# Nanobody mutations against a Reichenbachiella response regulatory domain

This site on a response regulatory domain-containing protein from Reichenbachiella poses a mixed chemical problem. Acidic and basic side chains on helices lie beside hydrophobic ones, including an isoleucine and a methionine in a loop. A binder has to cover the nonpolar surface while leaving the charges with water or a polar partner. Every structure and binding effect described here is a computational prediction, and none is a laboratory measurement.

Target sequence: MPNQKKVYVIDDDPILQKIMKKMLFNYNPEIEVALFLHGEEAIRQLKADTVLPDLIFLDINMPIMDAWDFIEAYELLNIPKVVIYILSSSIDYRDIDRAKGIDLIKDYLVKPLRKERLIEICELELK

Starting nanobody (VHH): QVQLVESGGGLVQPGRSLRLSCAASGYTVGEEFMAWYRQAPGKQRELVASISVRGNTGYADSVKGRFTISRDNGKNTVYLQMNSLKPEDTAVYYCNVLGDDYWGQGTQVTVSS

In silico complex, binder last:
């Protein structure tokens, strides 16, 4: 339907996914939230779907393919840019510095994501 | 036309090894994010191992340290070396481009005591 905003949450922690979905619903209940425990599932959805998400929250440490593998797989799709935020427990500066070097990644967020920060991101990316 | 043909499966005893092969035609395996999947009877197909274009590999926790994905770009072929096989590894194994929905016949691996 027109103007529905779509957000992907890609994270192997199902508790985090529920928290994120609840916070996004509280911000705007009309946002479609798609939850992926695995990066491959998200790539599969991107390949199948003609409507891209407006925003992706992406964890680094996931089984099989990490965030960097997800970015490579995304780039191979040759589809329009989607705004990606890293959301991770990692404070490793190598991960932070690596994220800074990737154009697709808008910012690196350290867990937990506070409600105020989520609202700020949604106002910027989902207007 | 893209085609993927899996081979190398069989019936083996626990603790043994198998090497699976995936011969591709219609695209270049070195230019794709390739993966091995498996499907046990009555279960969902699951991702087992992946190899990126840059050569980065990833593995499901259940197989890490026992399975090795590799490729030979000259033969346009992806491999899965499976060591220390367990009964829970019994499944049909498929290769594919990561996230694609086209599936070949796969190759059956049966690990039986």
């Amino acid at each position: 339907m027109p103007n529905q905003k779509k957000v992907y949450v890609i994270d192997d922690d199902p508790i985090l996914q529920k928290i994120m979905k609840k916070m996004l619903f509280n911000y705007n209940p009309e946002i479609e939230v798609a939850l992926f425990l695995h990066g491959e599932e998200a790539i599969r959805q991107l390949k199948a779907d003609t409507v891209l998400p407006d925003l992706i929250f992406l964890d680094i440490n996931m089984p099989i393919m990490d965030a960097w593998d997800f970015i490579e797989a995304y780039e191979l799709l040759n589809i329009p840019k989607v705004v990606i935020y890293i959301l991770s427990s990692s404070i490793d500066y190598r991960d932070i510095d690596r994220a800074k070097g990737i154009d697709l990644i808008k910012d690196y967020l350290v867990k937990p994501l506070r409600k105020e920060r989520l609202i700020e991101i949604c106002e910027l990316e989902l207007k | 036309q893209v085609q993927l043909v899996e081979s190398g499966g069989g019936l083996v005893q626990p603790g043994r090894s198998l090497r699976l092969s995936c011969a591709a035609s219609g695209y270049t395996v070195g230019e794709e994010f390739m993966a091995w999947y498996r499907q046990a009877p009555g279960k969902q197909r699951e991702l087992v191992a992946s190899i990126s274009v840059r050569g980065n590999t990833g593995y499901a926790d259940s197989v890490k340290g026992r399975f090795t994905i590799s490729r030979d770009n000259g033969k346009n072929t992806v491999y899965l070396q499976m060591n220390s096989l367990k009964p829970e590894d019994t499944a049909v194994y498929y290769c594919n481009v990561l996230g694609d929905d086209y599936w070949g016949q796969g190759t059956q691996v049966t690990v039986s005591s």

Numbering runs sequentially along each chain and follows no antibody scheme. Each mutant is built on the baseline, the best design so far.

At the start, the binder's CDR1 residue F33 rests on target M65, D69 and A73, while CDR2 meets target E72 and L76. CDR3 reaches target E40, I43, R44, K47 and M65. The binder's framework also takes part: Y37, L47 and A60 together cover target E40 and I64.

## S50→W and R54→N

The short version for S50→W with R54→N: likely no change in predicted binding. In CDR2, binder S50 only grazes target I64, whereas tryptophan hydrogen-bonds to the I64 backbone and lies against M65 and D69. Binder N54 trades arginine's salt bridge with target E72 for a hydrogen bond, and binder V53 loses its backbone bond to E72. Gains and losses may cancel, and the baseline stays.

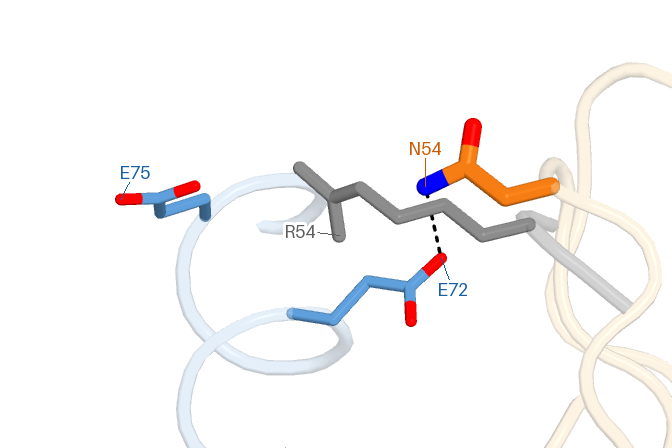
R54→N near target E72 and E75, with the old side chain in gray, the new one in orange and target residues in blue. In every panel, a dashed line is a polar contact in that particular model; the discussion ignores those that don't recur across predictions.

## V53→I and R54→I

Against the target, the V53→I, R54→I mutant is predicted to perform far worse than the baseline. Binder V53 normally touches target L76 and bonds to E72 through its backbone, while binder R54 pairs with E72's charge. The mutant cannot be placed reliably. Two bulky, branched hydrocarbons may be a poor match for that carboxylate.

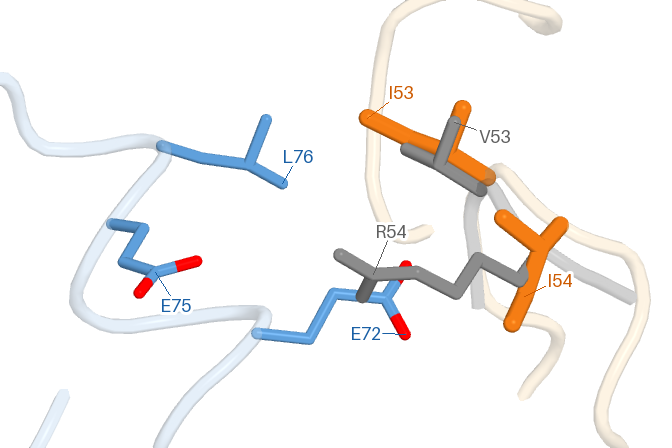
V53→I and R54→I beside target E72, E75 and L76.

## S50→Y, G58→N and Y59→R

With S50→Y, G58→N and Y59→R, predicted affinity stays about where it was. All three original CDR2 residues merely brush target I64. Binder Y50 and N58 now hydrogen-bond to its backbone, and Y50 also engages target M65 and D69, while binder R59 finds no steady partner. Losses elsewhere, including binder R54's salt bridge to target E72, may offset these additions. The mutations are not kept.

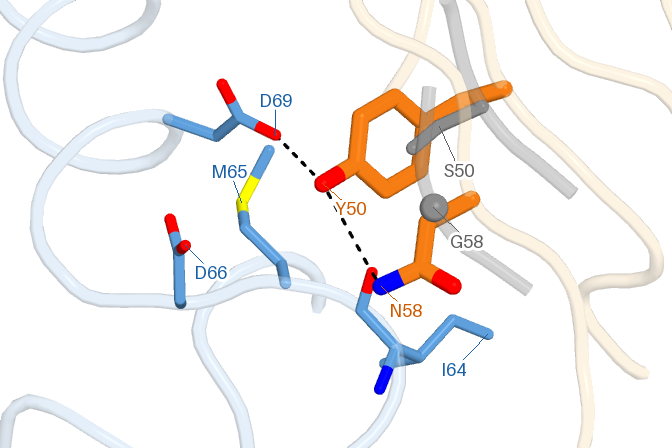
S50→Y and G58→N with target I64, M65, D66 and D69.

## F33→L, S52→G and V53→Q

According to the structural model, F33→L, S52→G and V53→Q together sharply decrease binding. They remove the binder's ring over target M65, its hydroxyl bonded to target E72 and its valine against target L76. No dependable bound arrangement emerges, so the damage cannot be traced to one change.

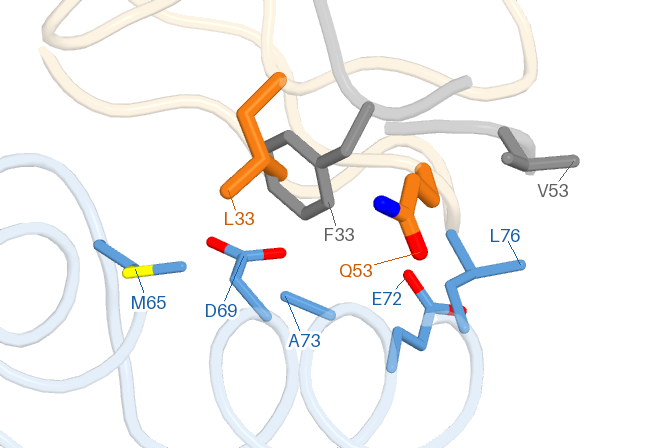
F33→L and V53→Q with target M65, D69, E72, A73 and L76.

## G99→K and D100→E

The binder bearing G99→K and D100→E is predicted to underperform the baseline badly. In the original CDR3, the G99 backbone bonds to target E40 and R44, and binder D100 forms a salt bridge with target K47. The mutant's position is uncertain. Glutamate preserves the negative charge, but its extra length, or a lysine in place of glycine, could distort this close approach.

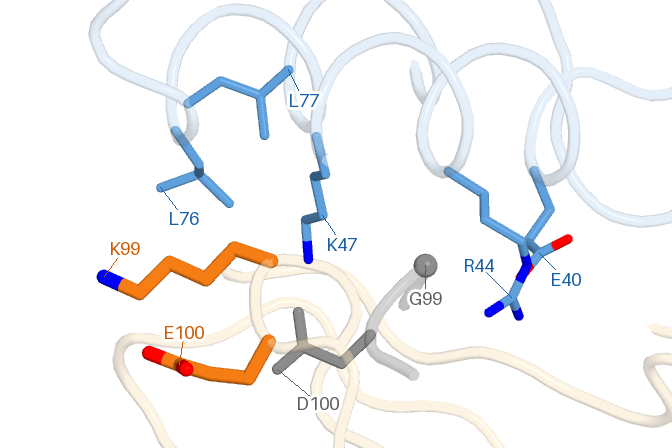
G99→K and D100→E laid onto the baseline's pose, with target E40, R44, K47, L76 and L77.

## S52→T, V53→G and N56→I

Grafting S52→T, V53→G and N56→I onto the baseline greatly loosens its modelled grip. The original CDR2 residues bond to target E72, touch L76 and skim D69, respectively. The mutant has no well-defined placement. Removing the valine side chain while adding branched ones nearby may reshape the loop.

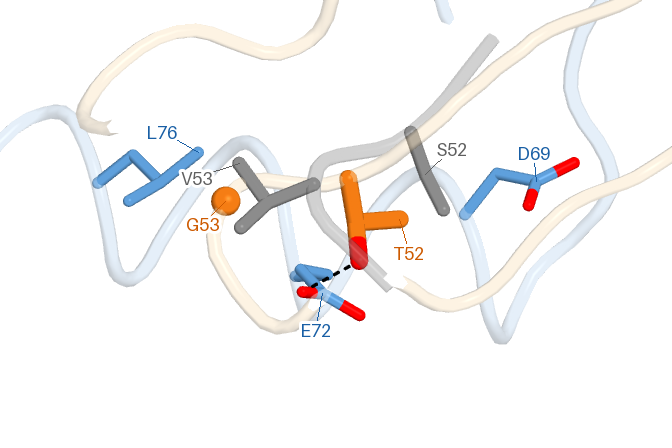
V53→G and S52→T near target D69, E72 and L76.

## R54→N and G99→W

The short version for R54→N with G99→W: much worse predicted binding. The binder gives up the arginine that pairs with target E72 and the glycine that bonds to target E40 and R44, and no convincing complex results. R54→N is tolerated alongside S50→W, so crowding by W99 is a plausible cause, although it is not tested alone.

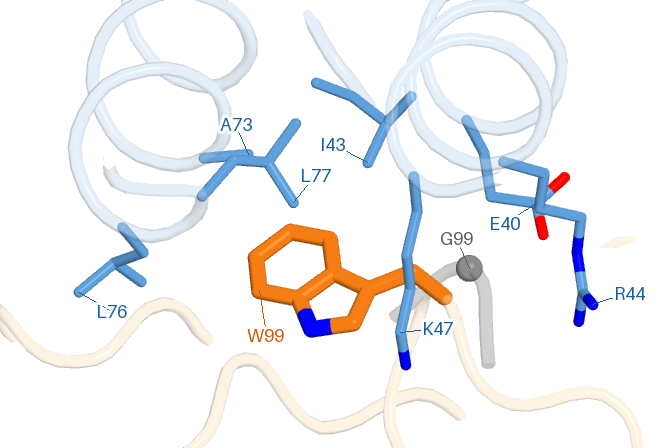
G99→W among target E40, I43, R44, K47, A73, L76 and L77.

## F33→Q, S50→G and V53→T

Against the target, the F33→Q, S50→G, V53→T mutant is expected to perform far below the baseline. Polar groups replace the binder's hydrophobic contacts with target M65, A73 and L76, and binder position 50 loses its side chain. The new contacts cannot be established, but poorer cover of nonpolar surface is a reasonable inference.

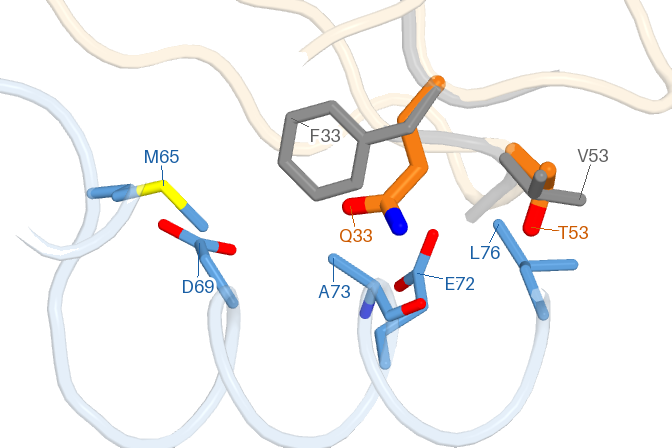
F33→Q and V53→T laid onto the baseline's pose, with target M65, D69, E72, A73 and L76.

## S50→T and L98→V

With S50→T and L98→V, the binder's predicted affinity rises. In CDR2, threonine adds a methyl group and settles against target I64, which serine hardly reaches. In CDR3, the smaller V98 keeps leucine's contacts with target E40, I43 and M65, and its backbone bond to K47. The pair may give a closer fit without disturbing the polar contacts, though their contributions cannot be separated. Both enter the new baseline.

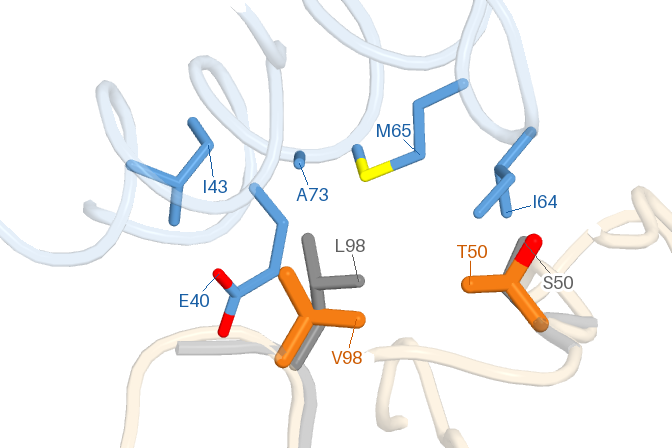
L98→V and S50→T with target E40, I43, I64, M65 and A73.

## F33→R and G99→Y

According to the structural model, F33→R with G99→Y greatly decreases binding. Binder F33 lies across target M65, D69, E72 and A73, and binder G99 bonds to target E40 and R44. The mutant finds no reliable orientation. Despite the nearby acids, arginine may be costly to bury over methionine, and tyrosine may crowd CDR3.

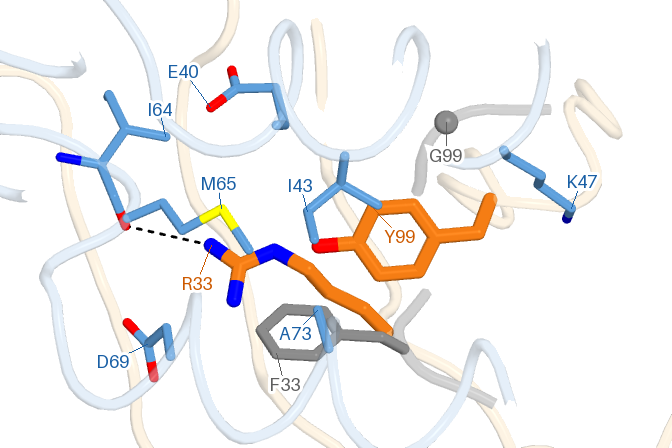
G99→Y and F33→R with target E40, I43, K47, I64, M65, D69 and A73.

## S52→D and R54→G

The binder bearing S52→D and R54→G falls far short of the baseline in predicted binding. Both original residues engage target E72, serine by a hydrogen bond and arginine by a salt bridge. The mutant's contacts are unresolved, but adding a negative charge while removing a positive one probably repels this acidic patch.

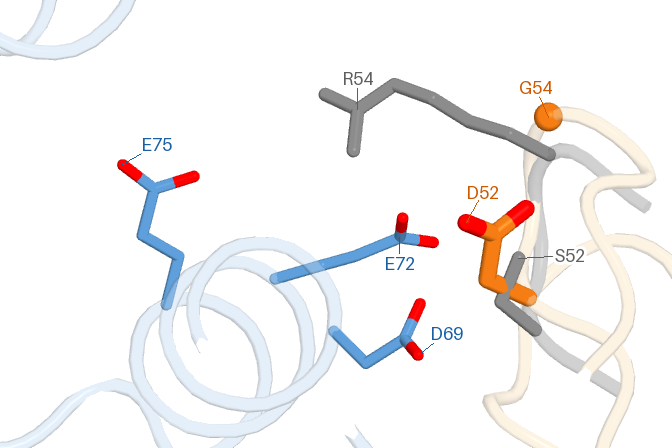
S52→D and R54→G near target D69, E72 and E75.

## Y59→V and D100→Y

Grafting Y59→V and D100→Y onto the baseline loosens its predicted grip. Binder position 59 remains at the fringe of target I64. Binder Y100 keeps the backbone bond to target R44 but, being neutral, loses the salt bridge to K47. Backbone bonds from binder V98 and G99 to target K47 and E40 also disappear, which suggests a less secure CDR3.

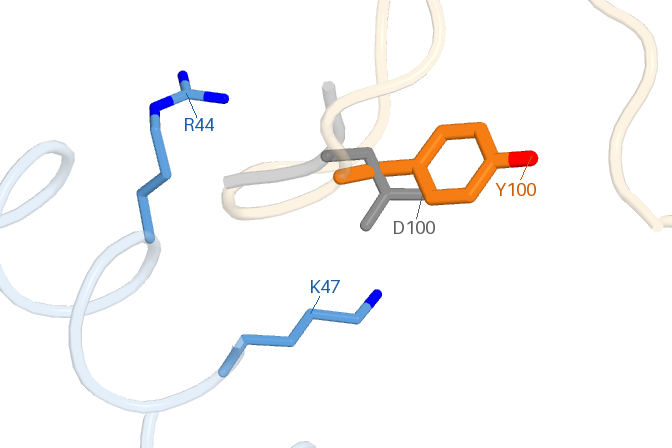
D100→Y beside target R44 and K47.

## F33→M, S52→A and D101→S

The short version for F33→M, S52→A and D101→S: likely better binding, as computed. Binder M33 covers the same target residues as phenylalanine, and its flexible hydrophobic chain may fit them more comfortably. Binder A52 gives up a hydrogen bond to target E72, and binder S101 a salt bridge to target R44. Binder V53 shifts from target L76 toward E72, while binder R54 comes near the like-charged target R98. These contacts do not readily explain the gain. All three mutations join the baseline.

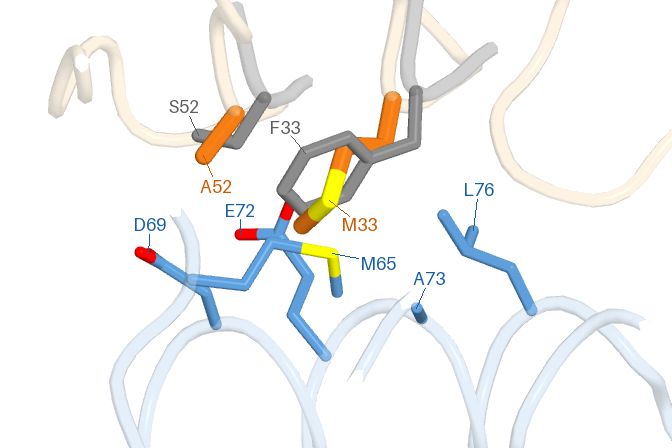
F33→M and S52→A with target M65, D69, E72, A73 and L76.

## M33→K, T50→W and N56→Y

Against the target, the M33→K, T50→W, N56→Y mutant is predicted to perform far worse than the baseline. It puts a charge at the binder position covering target M65 and replaces an asparagine that now bonds to target D69. Its bound geometry is uncertain. Binder W50 is tolerated in an earlier background, so burying lysine or fitting two new rings into CDR2 may be the difficulty.

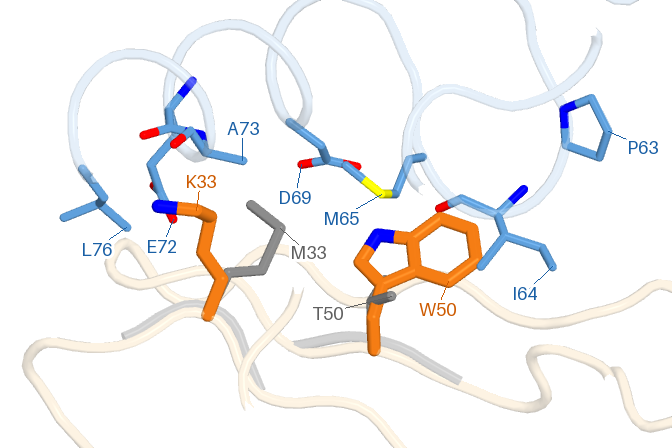
M33→K and T50→W laid onto the baseline's pose, with target P63, I64, M65, D69, E72, A73 and L76.

## E31→V, G58→V and S101→Q

With E31→V, G58→V and S101→Q, predicted affinity falls steeply. The original binder residues, one in each CDR, only skim target L76, I64 and R44, respectively, and the mutant yields no trustworthy complex. Such light contacts explain little, although valine might strain the backbone at binder position 58.

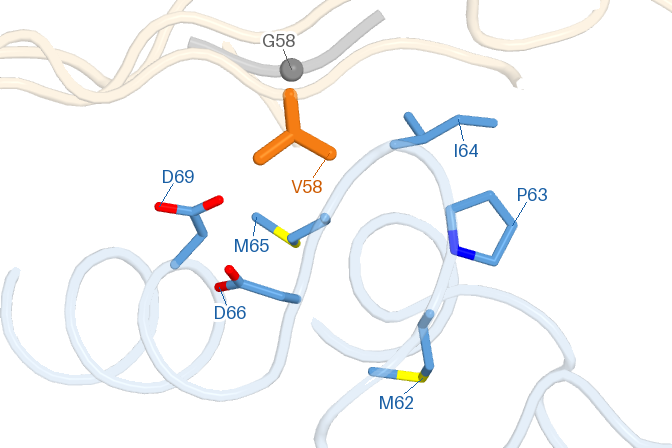
G58→V near target M62, P63, I64, M65, D66 and D69.

## E31→Q and G58→S

According to the structural model, E31→Q with G58→S strongly decreases binding. Binder Q31 still only brushes target L76, and binder S58 lightly touches target M65 and D69 as well as I64. The contacts do not account for so large a drop, and the baseline stands.

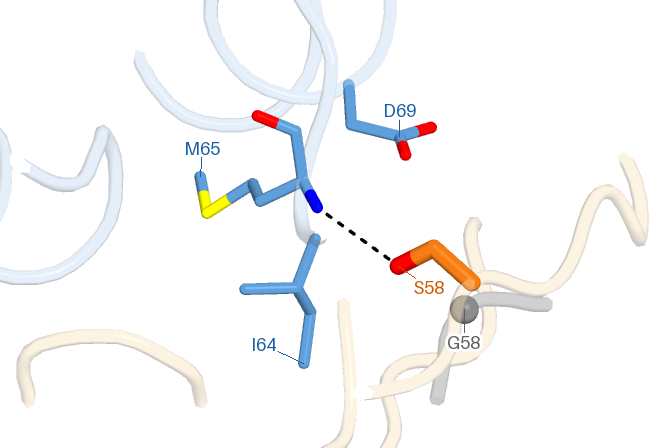
G58→S beside target I64, M65 and D69.

## The design with F33→M, S50→T, S52→A, L98→V and D101→S

The best design overall carries these five mutations. It is predicted to bind better than the starting nanobody, with moderate confidence in its modelled interface.

Final sequence: QVQLVESGGGLVQPGRSLRLSCAASGYTVGEEMMAWYRQAPGKQRELVATIAVRGNTGYADSVKGRFTISRDNGKNTVYLQMNSLKPEDTAVYYCNVVGDSYWGQGTQVTVSS

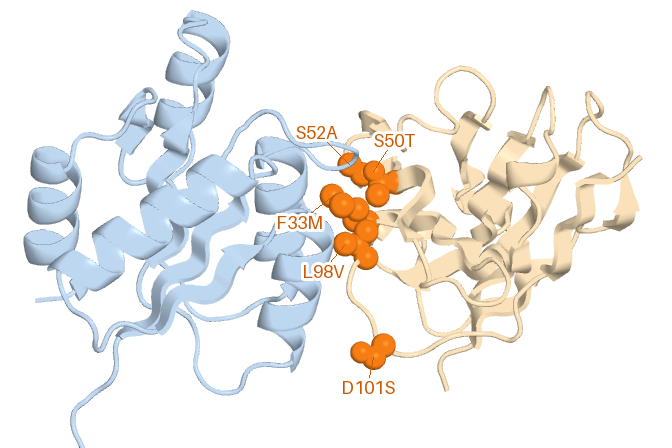
The final complex, with the target in pale blue, the binder in pale orange and side chains that differ from the start as orange spheres.

## What this target wants from a binder

The predictions favor hydrophobic side chains at binder positions 33 and 98, over target M65, A73 and I43. Methionine and valine fill these roles in the best design, accompanied by threonine at 50 and small residues at 52 and 101. Binder framework residues Y37, L47 and A60 continue to cover target E40 and I64.

Around this center, the predictions favor keeping binder V53, R54 and N56 facing target D69 and E72, with arginine supplying the countercharge. They also favor binder G99 and D100, whose backbones bond to target E40 and R44.

The changes to avoid in the binder are polar or charged residues at 33, bulk at 99, a more acidic CDR2 near target E72, and replacement of E31 or V53. Each is seen only in combination with other mutations, so these cautions are inferences. Extra contacts are not enough, either: the mutants that add them through an aromatic ring at 50 show no predicted gain.